User: I'd like to learn what makes a minibinder better against UDP-N-acetylglucosamine transferase subunit ALG13 from Gamasina, a protein that helps build the sugar chains attached to other proteins. The sequence may be only one domain.
Target: MAKAGLRTVFVTVGTTQFDDLVTEVTKLETVQLLSGCGYSKIVVQFGSGTIPKIKHRAVSFFDFKSSLENDMRAADLIISHAGAGSILEAVRHRKSKLIVVVNEKLLDNHQLELARAMDSNGYAACTTVEKLAETIQRVQDEVFVPFPEQDKSKFPEVLNNILGWR
Starting binder: MSEDERRLRRFARRIAERRRAGAAEPESGETISLRVLLIRSDGEVSEYAAEVPAIDWSDILRAAREEGIPPAVENQ

Co-folded model of the target and the binder:
Amino acid sequence: MAKAGLRTVFVTVGTTQFDDLVTEVTKLETVQLLSGCGYSKIVVQFGSGTIPKIKHRAVSFFDFKSSLENDMRAADLIISHAGAGSILEAVRHRKSKLIVVVNEKLLDNHQLELARAMDSNGYAACTTVEKLAETIQRVQDEVFVPFPEQDKSKFPEVLNNILGWR
Amino acid sequence: MSEDERRLRRFARRIAERRRAGAAEPESGETISLRVLLIRSDGEVSEYAAEVPAIDWSDILRAAREEGIPPAVENQ
Repeated sequence: MAKAGLRTVFVTVGTTQFDDLVTEVTKLETVQLLSGCGYSKIVVQFGSGTIPKIKHRAVSFFDFKSSLENDMRAADLIISHAGAGSILEAVRHRKSKLIVVVNEKLLDNHQLELARAMDSNGYAACTTVEKLAETIQRVQDEVFVPFPEQDKSKFPEVLNNILGWR
Repeated sequence: MSEDERRLRRFARRIAERRRAGAAEPESGETISLRVLLIRSDGEVSEYAAEVPAIDWSDILRAAREEGIPPAVENQ
């Protein structure tokens, strides 16, 4: 059930540059779309990219923080680039809907593969910058599958035996 | 042993080999949480975690790329 009061969107590109995403989410049209969906605050991490030029009372942005935990916990919608670290951090915040935006200018097969796997399992919605507005509208009524807990047994046995504490 | 478990073992062996070649290891009991996301052969996504000695993670990222595993994510 969505909160009745303040609803927040957190947009993150991590420490990378993904200015196409930052530009798209800070367009007045997109801000108005998010407002129409009931979001009153949009926080944008633009990473190593260019500071957005928009001046709007609902939009704030920053480049880097030592931890995104508070921003992710506060968000009712997270729009993230397809980096594995950002996806994993975001998907653990169960109250939030998660949109993963693939950067089509990158040729990193691992990001695309992960984003598609998260979508096909129902953990997140995978999209592109061009289809972001459509995806925002679609996820408002979507129910996501909770991401499974860590497996803490198989990897420690293998890794400890091999790494050597020599 | 499943194919997914074999991939984790290959990943871990590459890390161990690269660490031995570097000759470095922590002198204290410092640990970090090593996390690996694996897209399994059945299409599922699993997060594996282990507490490990602190090491240079550049070799871990290289090994993950070579094995087709999404980049490992570590927390401290």
How does the starting design sit?

Expert: No experiment has checked any of this: the structures and the effects alike are model predictions. The binder's first helix lies along a greasy target helix, with Leu8 and Phe11 on the target's Phe155, Ala12 on Leu159 and Ile162, and Ile15 on Leu163. Its first two strands cover the rest. Leu34 and Val36 also meet Phe155, Leu37 reaches the target's Ala84, Leu88 and Leu114, and Glu47 forms a salt bridge with the target's Arg92.

User: Take F11H, A50Q and I69V together. What happens?

Expert: In the starting design, Phe11 packs against the target's Phe155, and Ala50, on the second strand, sits on Phe155 and Pro156. Ile69, in a loop, has no steady contact. This variant is predicted to impair binding severely, so the starting design remains the working design. The model finds no reliable placement, leaving no new contacts to read. Polar side chains at 11 and 50 probably suit the greasy surface around Phe155 poorly, but the three mutations can't be separated.

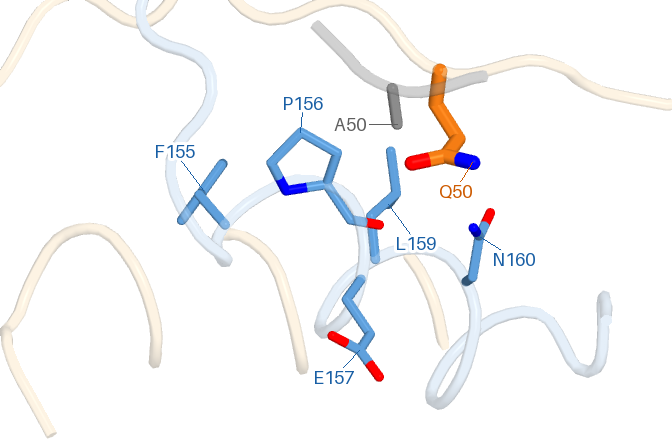
Close-up of A50Q near the target's Phe155, Pro156 and Leu159, with the old side chain in gray, the new one in orange and target residues in blue. The close-ups each come from a single predicted structure, whose polar contacts are dashed; the text goes by what most predictions agree on, which may be fewer bonds.

User: And L34V, L37K and V73L?

Expert: Leu34 packs on the target's Phe155, and Leu37, on the same strand, on Ala84, Leu88 and Leu114. Val73 makes no steady contact. Predicted affinity is far lower, and the working design is unchanged. Again there is no trustworthy pose. The likeliest problem is L37K, which would place a charge among greasy residues, though the variant doesn't isolate it.

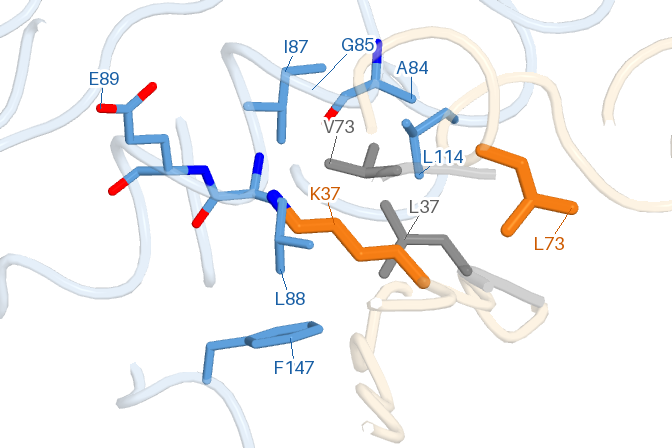
Close-up of L37K and V73L, laid onto the earlier design's pose, near the target's Ala84, Leu88, Leu114 and Phe147.

User: Now a single mutation, A50D. The old alanine touches Phe155 and Pro156, as you said.

Expert: This one is expected to be a weaker binder, and it isn't kept. Asp50 stays on Pro156 and gains a salt bridge with the target's Arg166, but loses Phe155. Leu34 loses its contact with Phe155 too. One new charge pair apparently doesn't repay the lost greasy packing.

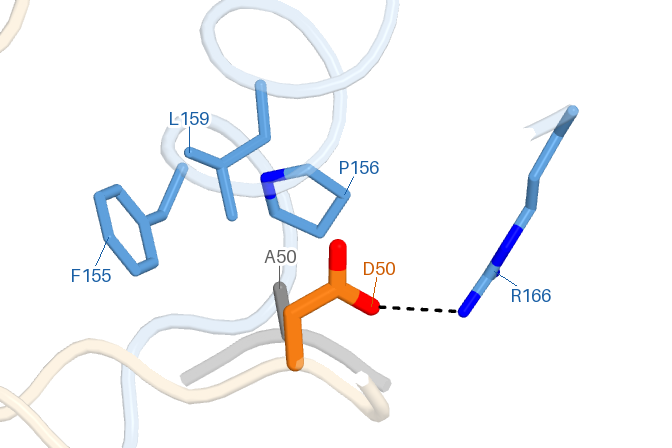
Close-up of A50D near the target's Phe155, Pro156, Leu159 and Arg166.

User: What about E25K, D56F and R65L?

Expert: These positions contribute little beforehand: Glu25, in a loop, grazes the target's Trp165, Arg65, on the second helix, grazes His110, and Asp56, in a loop, has no steady contact. Predicted affinity is higher, and all three mutations enter the working design. Phe56 now packs on Trp165, while Lys25 and Leu65 touch nothing steadily. An aromatic ring meeting another is the plausible gain, although the mutations came as a set.

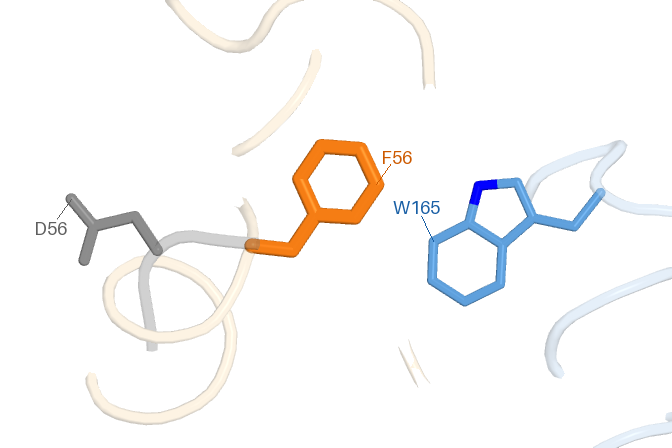
Close-up of D56F near the target's Trp165, with the old binder laid onto the new pose.

User: Next, A24I, in a loop of the working design.

Expert: Ala24 has no steady contact with the target. Even so, the mutation is predicted to be highly damaging, and alanine stays. No dependable pose emerges, and the contacts don't explain why.

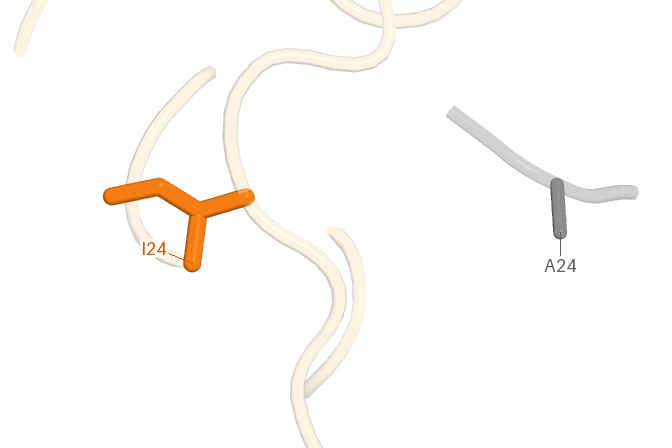
Close-up of A24I, laid onto the earlier design's pose, with no target residue close enough to be drawn.

User: How does the working design take R13M, R35Q and E47P?

Expert: Arg13, on the first helix, packs on the target's Ile162. Arg35, on the first strand, only grazes Gly85, Leu88 and Gln150. Glu47, on the second strand, packs on Leu88, Phe147 and Gln150, pairs with Arg92, and shares a backbone hydrogen bond with Asp151. Together the mutations are predicted to be tolerated, with affinity about level, so the working design stays as it was. Met13 keeps Ile162, Gln35 gains hydrogen bonds to Arg92 and Gln150, and Pro47 loses the salt bridge but keeps the backbone bond. Those gains and losses may roughly cancel.

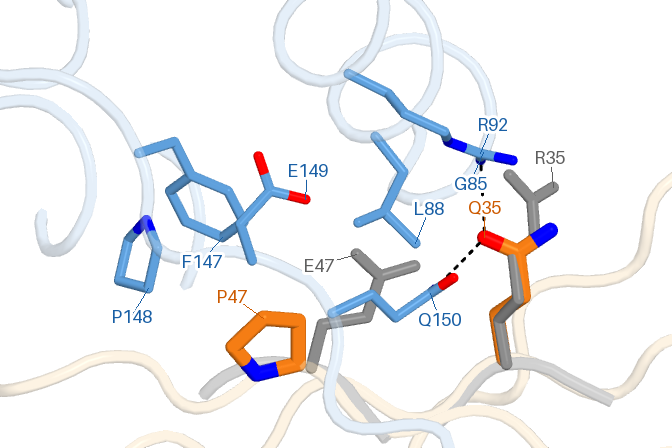
Close-up of E47P and R35Q near the target's Leu88, Arg92, Phe147 and Gln150.

User: Then E44S, alone, on the second strand?

Expert: Glu44 does no more than brush the target's Asn121. The serine variant is expected to be a stronger binder, and it becomes the working design. Yet Ser44 also just brushes Asn121, and Arg35 now sits near the target's Arg92, a like charge. The contacts don't account for the improvement.

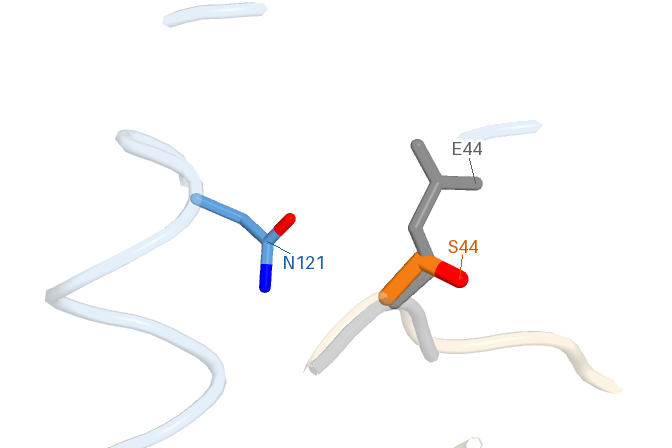
Close-up of E44S near the target's Asn121.

User: Try L8V, Y48I and Q76R on that.

Expert: Leu8 packs on the target's Phe155 and Val158, Tyr48 on Asp151 and Lys154, and Gln76, at the tail, grazes Ser66 and Ser67. The combination is predicted to be very damaging and is dropped. Val8 keeps its contacts and adds Leu159. Ile48 swaps its partners for Phe155, and Arg76 lies against the target's Lys65. That meeting of positive charges may hurt, as may losing Tyr48's contacts; the variant can't say which matters.

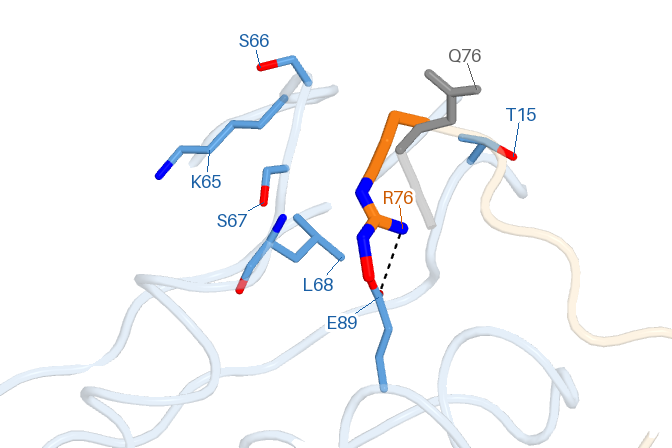
Close-up of Q76R near the target's Lys65, Ser66 and Ser67.

User: L34P changes just the leucine on Phe155. What does it do?

Expert: Predicted affinity is much lower, so Leu34 stays. Pro34 has no steady contact with the target, and several first-helix contacts shift. Proline generally fits poorly within a strand, which could explain both the lost packing and the wider disturbance.

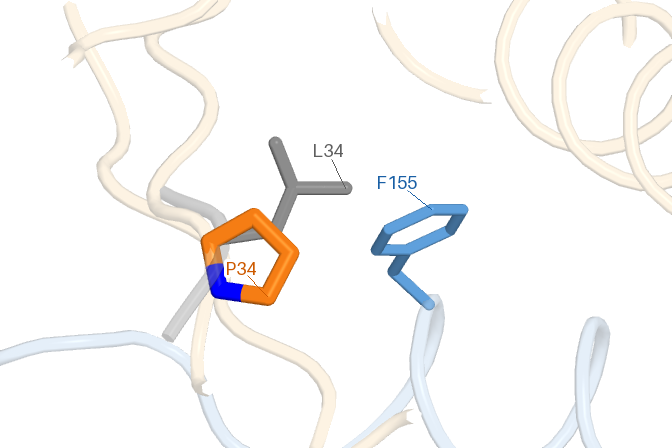
Close-up of L34P near the target's Phe155.

User: R9M, V45K and E47T?

Expert: Arg9 packs on the target's Val158 and Ile162, Val45 on Ala117 and Phe147, and Glu47 on Leu88, Phe147 and Gln150, with its backbone bond to Asp151. The variant is predicted to impair binding badly, and the working design holds. No pose is reliable enough to interpret. Lysine replacing valine beside Phe147 is a reasonable suspect, but only a suspect.

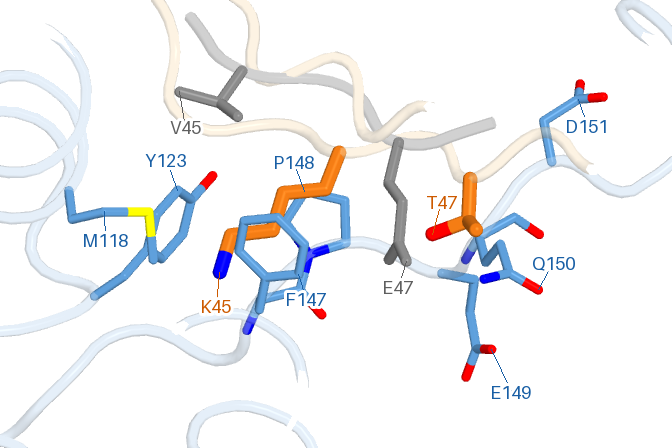
Close-up of E47T and V45K, laid onto the earlier design's pose, near the target's Phe147, Gln150 and Asp151.

User: Next come R35Y, L65E and P71I.

Expert: Arg35 packs on the target's Leu88 but lies close to Arg92. Leu65 and Pro71 have no steady contacts. The set is predicted to be advantageous, and all three mutations are carried forward. Tyr35 packs on Leu88 and Gln150, Ile71 grazes Ala84, and Glu65 touches nothing steadily. Removing the repulsion between arginines while keeping the packing is a likely contributor, though not an isolated one.

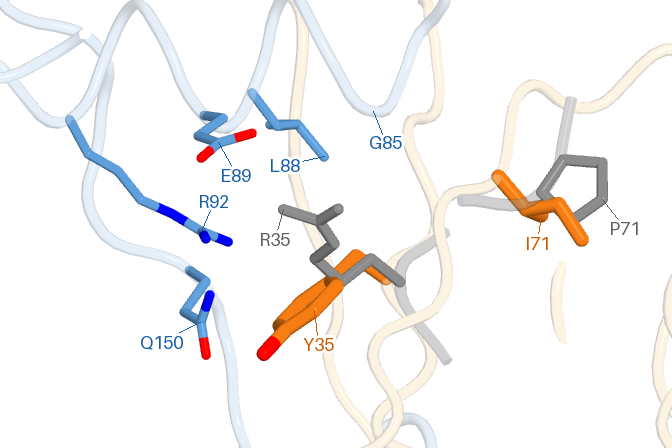
Close-up of R35Y and P71I near the target's Leu88, Arg92 and Gln150.

User: Does the new working design accept A49S, A50V and I55F?

Expert: Ala49 shares a backbone hydrogen bond with the target's Asp151, Ala50 packs on Phe155 and Pro156, and Ile55 has no steady contact. Predicted affinity is lower, so none is kept. Val50 adds Leu159 to its contacts, Ser49 bonds to Gln150 instead of Asp151, and Phe55 still reaches nothing. Losing the backbone bond may outweigh the extra packing.

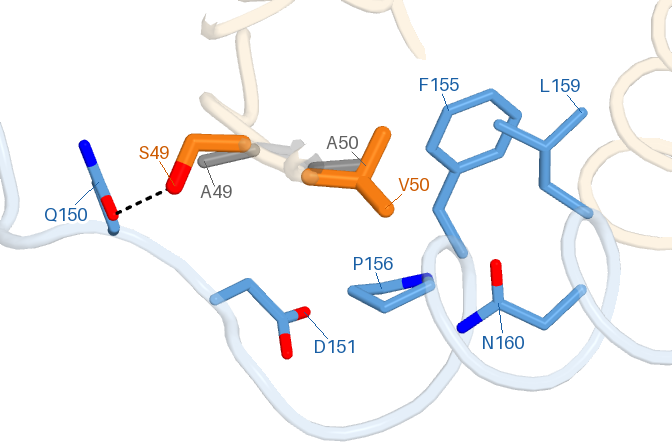
Close-up of A50V and A49S near the target's Gln150, Asp151, Phe155, Pro156 and Leu159.

User: And E5V, R13K and A72L?

Expert: Glu5, on the first helix, forms a salt bridge with the target's Lys154. Arg13 packs on Ile162, and Ala72, on the third strand, grazes Ala84, Gly85 and Leu88. This variant is expected to be a weaker binder and is set aside. Leu72 packs more fully on Gly85 and Leu88, and Lys13 keeps Ile162, but Val5 barely reaches Lys154. The lost charge pair is a plausible cost, not a proven one.

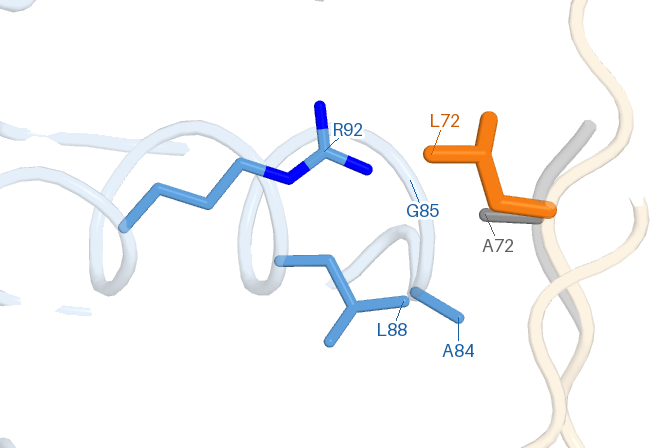
Close-up of A72L near the target's Ala84, Gly85, Leu88 and Arg92.

User: F56K revisits the phenylalanine on Trp165, this time alone.

Expert: It is predicted to be strongly damaging, and Phe56 stays. Lys56 has no steady contact with the target. Since nothing else changes, this supports the idea that the aromatic side chain at 56 matters for its packing on Trp165.

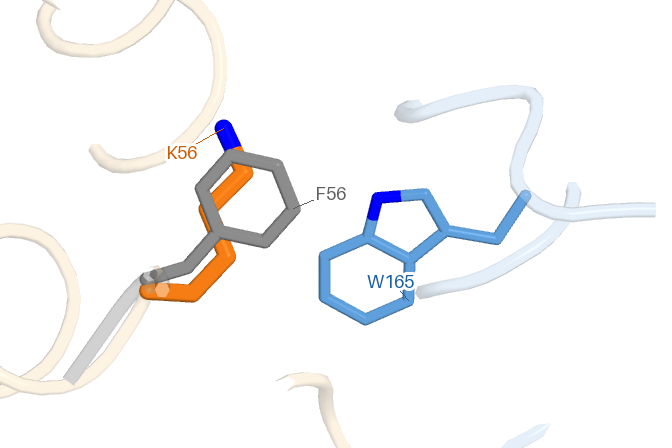
Close-up of F56K near the target's Trp165.

User: What of L8R, I15K and P53M?

Expert: Leu8 packs on the target's Phe155 and Val158, Ile15 on Leu163 and Trp165, and Pro53 on Trp165. Binding is predicted to suffer greatly, so the working design stands. The model offers no confident placement. Two positive charges facing a greasy surface are the probable trouble, but the set doesn't single out either.

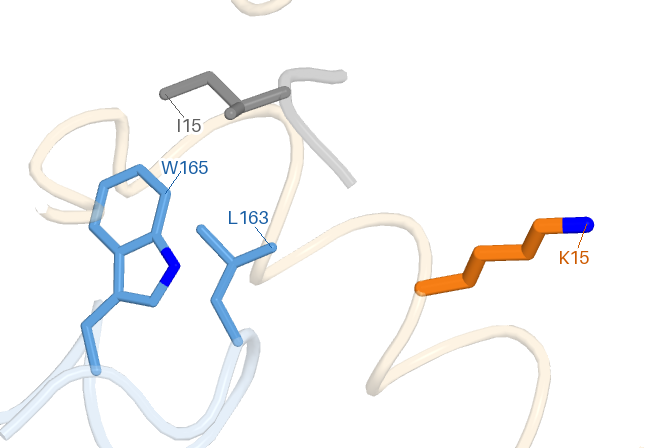
Close-up of I15K, laid onto the earlier design's pose, near the target's Leu163 and Trp165.

User: Where does that leave the design?

Expert: The best design is the working design with E25K, R35Y, E44S, D56F, R65E and P71I relative to the start. Its predicted affinity is far higher than the starting design's.
Final binder: MSEDERRLRRFARRIAERRRAGAAKPESGETISLYVLLIRSDGSVSEYAAEVPAIFWSDILRAAEEEGIPIAVENQ

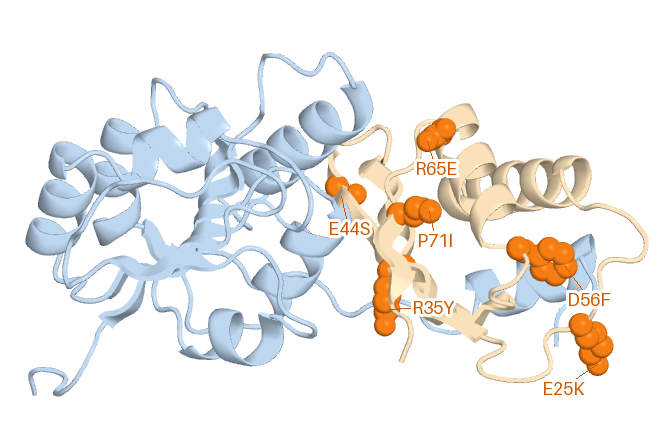
The whole final complex, with the target in pale blue, the binder in pale orange and the side chains that differ from the start as orange spheres.

User: So what does this target want from a binder?

Expert: The predictions favor a greasy first helix, with Leu8, Phe11, Ala12 and Ile15 along the target's Phe155 to Trp165 stretch. They favor Leu34 on Phe155, where proline alone is very damaging, and a small, uncharged residue at 50, where aspartate alone does harm. Phe56 on Trp165 has the clearest support, from its single reversal to lysine.

Greasy side chains also look right at 37 and 45, near Leu88, Leu114, Ala117 and Phe147; lysine appears there only in failing sets, so that lesson is tentative. Near Arg92, tyrosine at 35 looks better than arginine, again from a combined change. Glu5 suits Lys154, while Glu47's salt bridge seems dispensable, since proline there was tolerated in a set. Serine at 44 is favored without a clear reason, and Ala24 is best left alone.

Above all, avoid putting charge into the greasy patches, even when it finds a partner, as Asp50 did.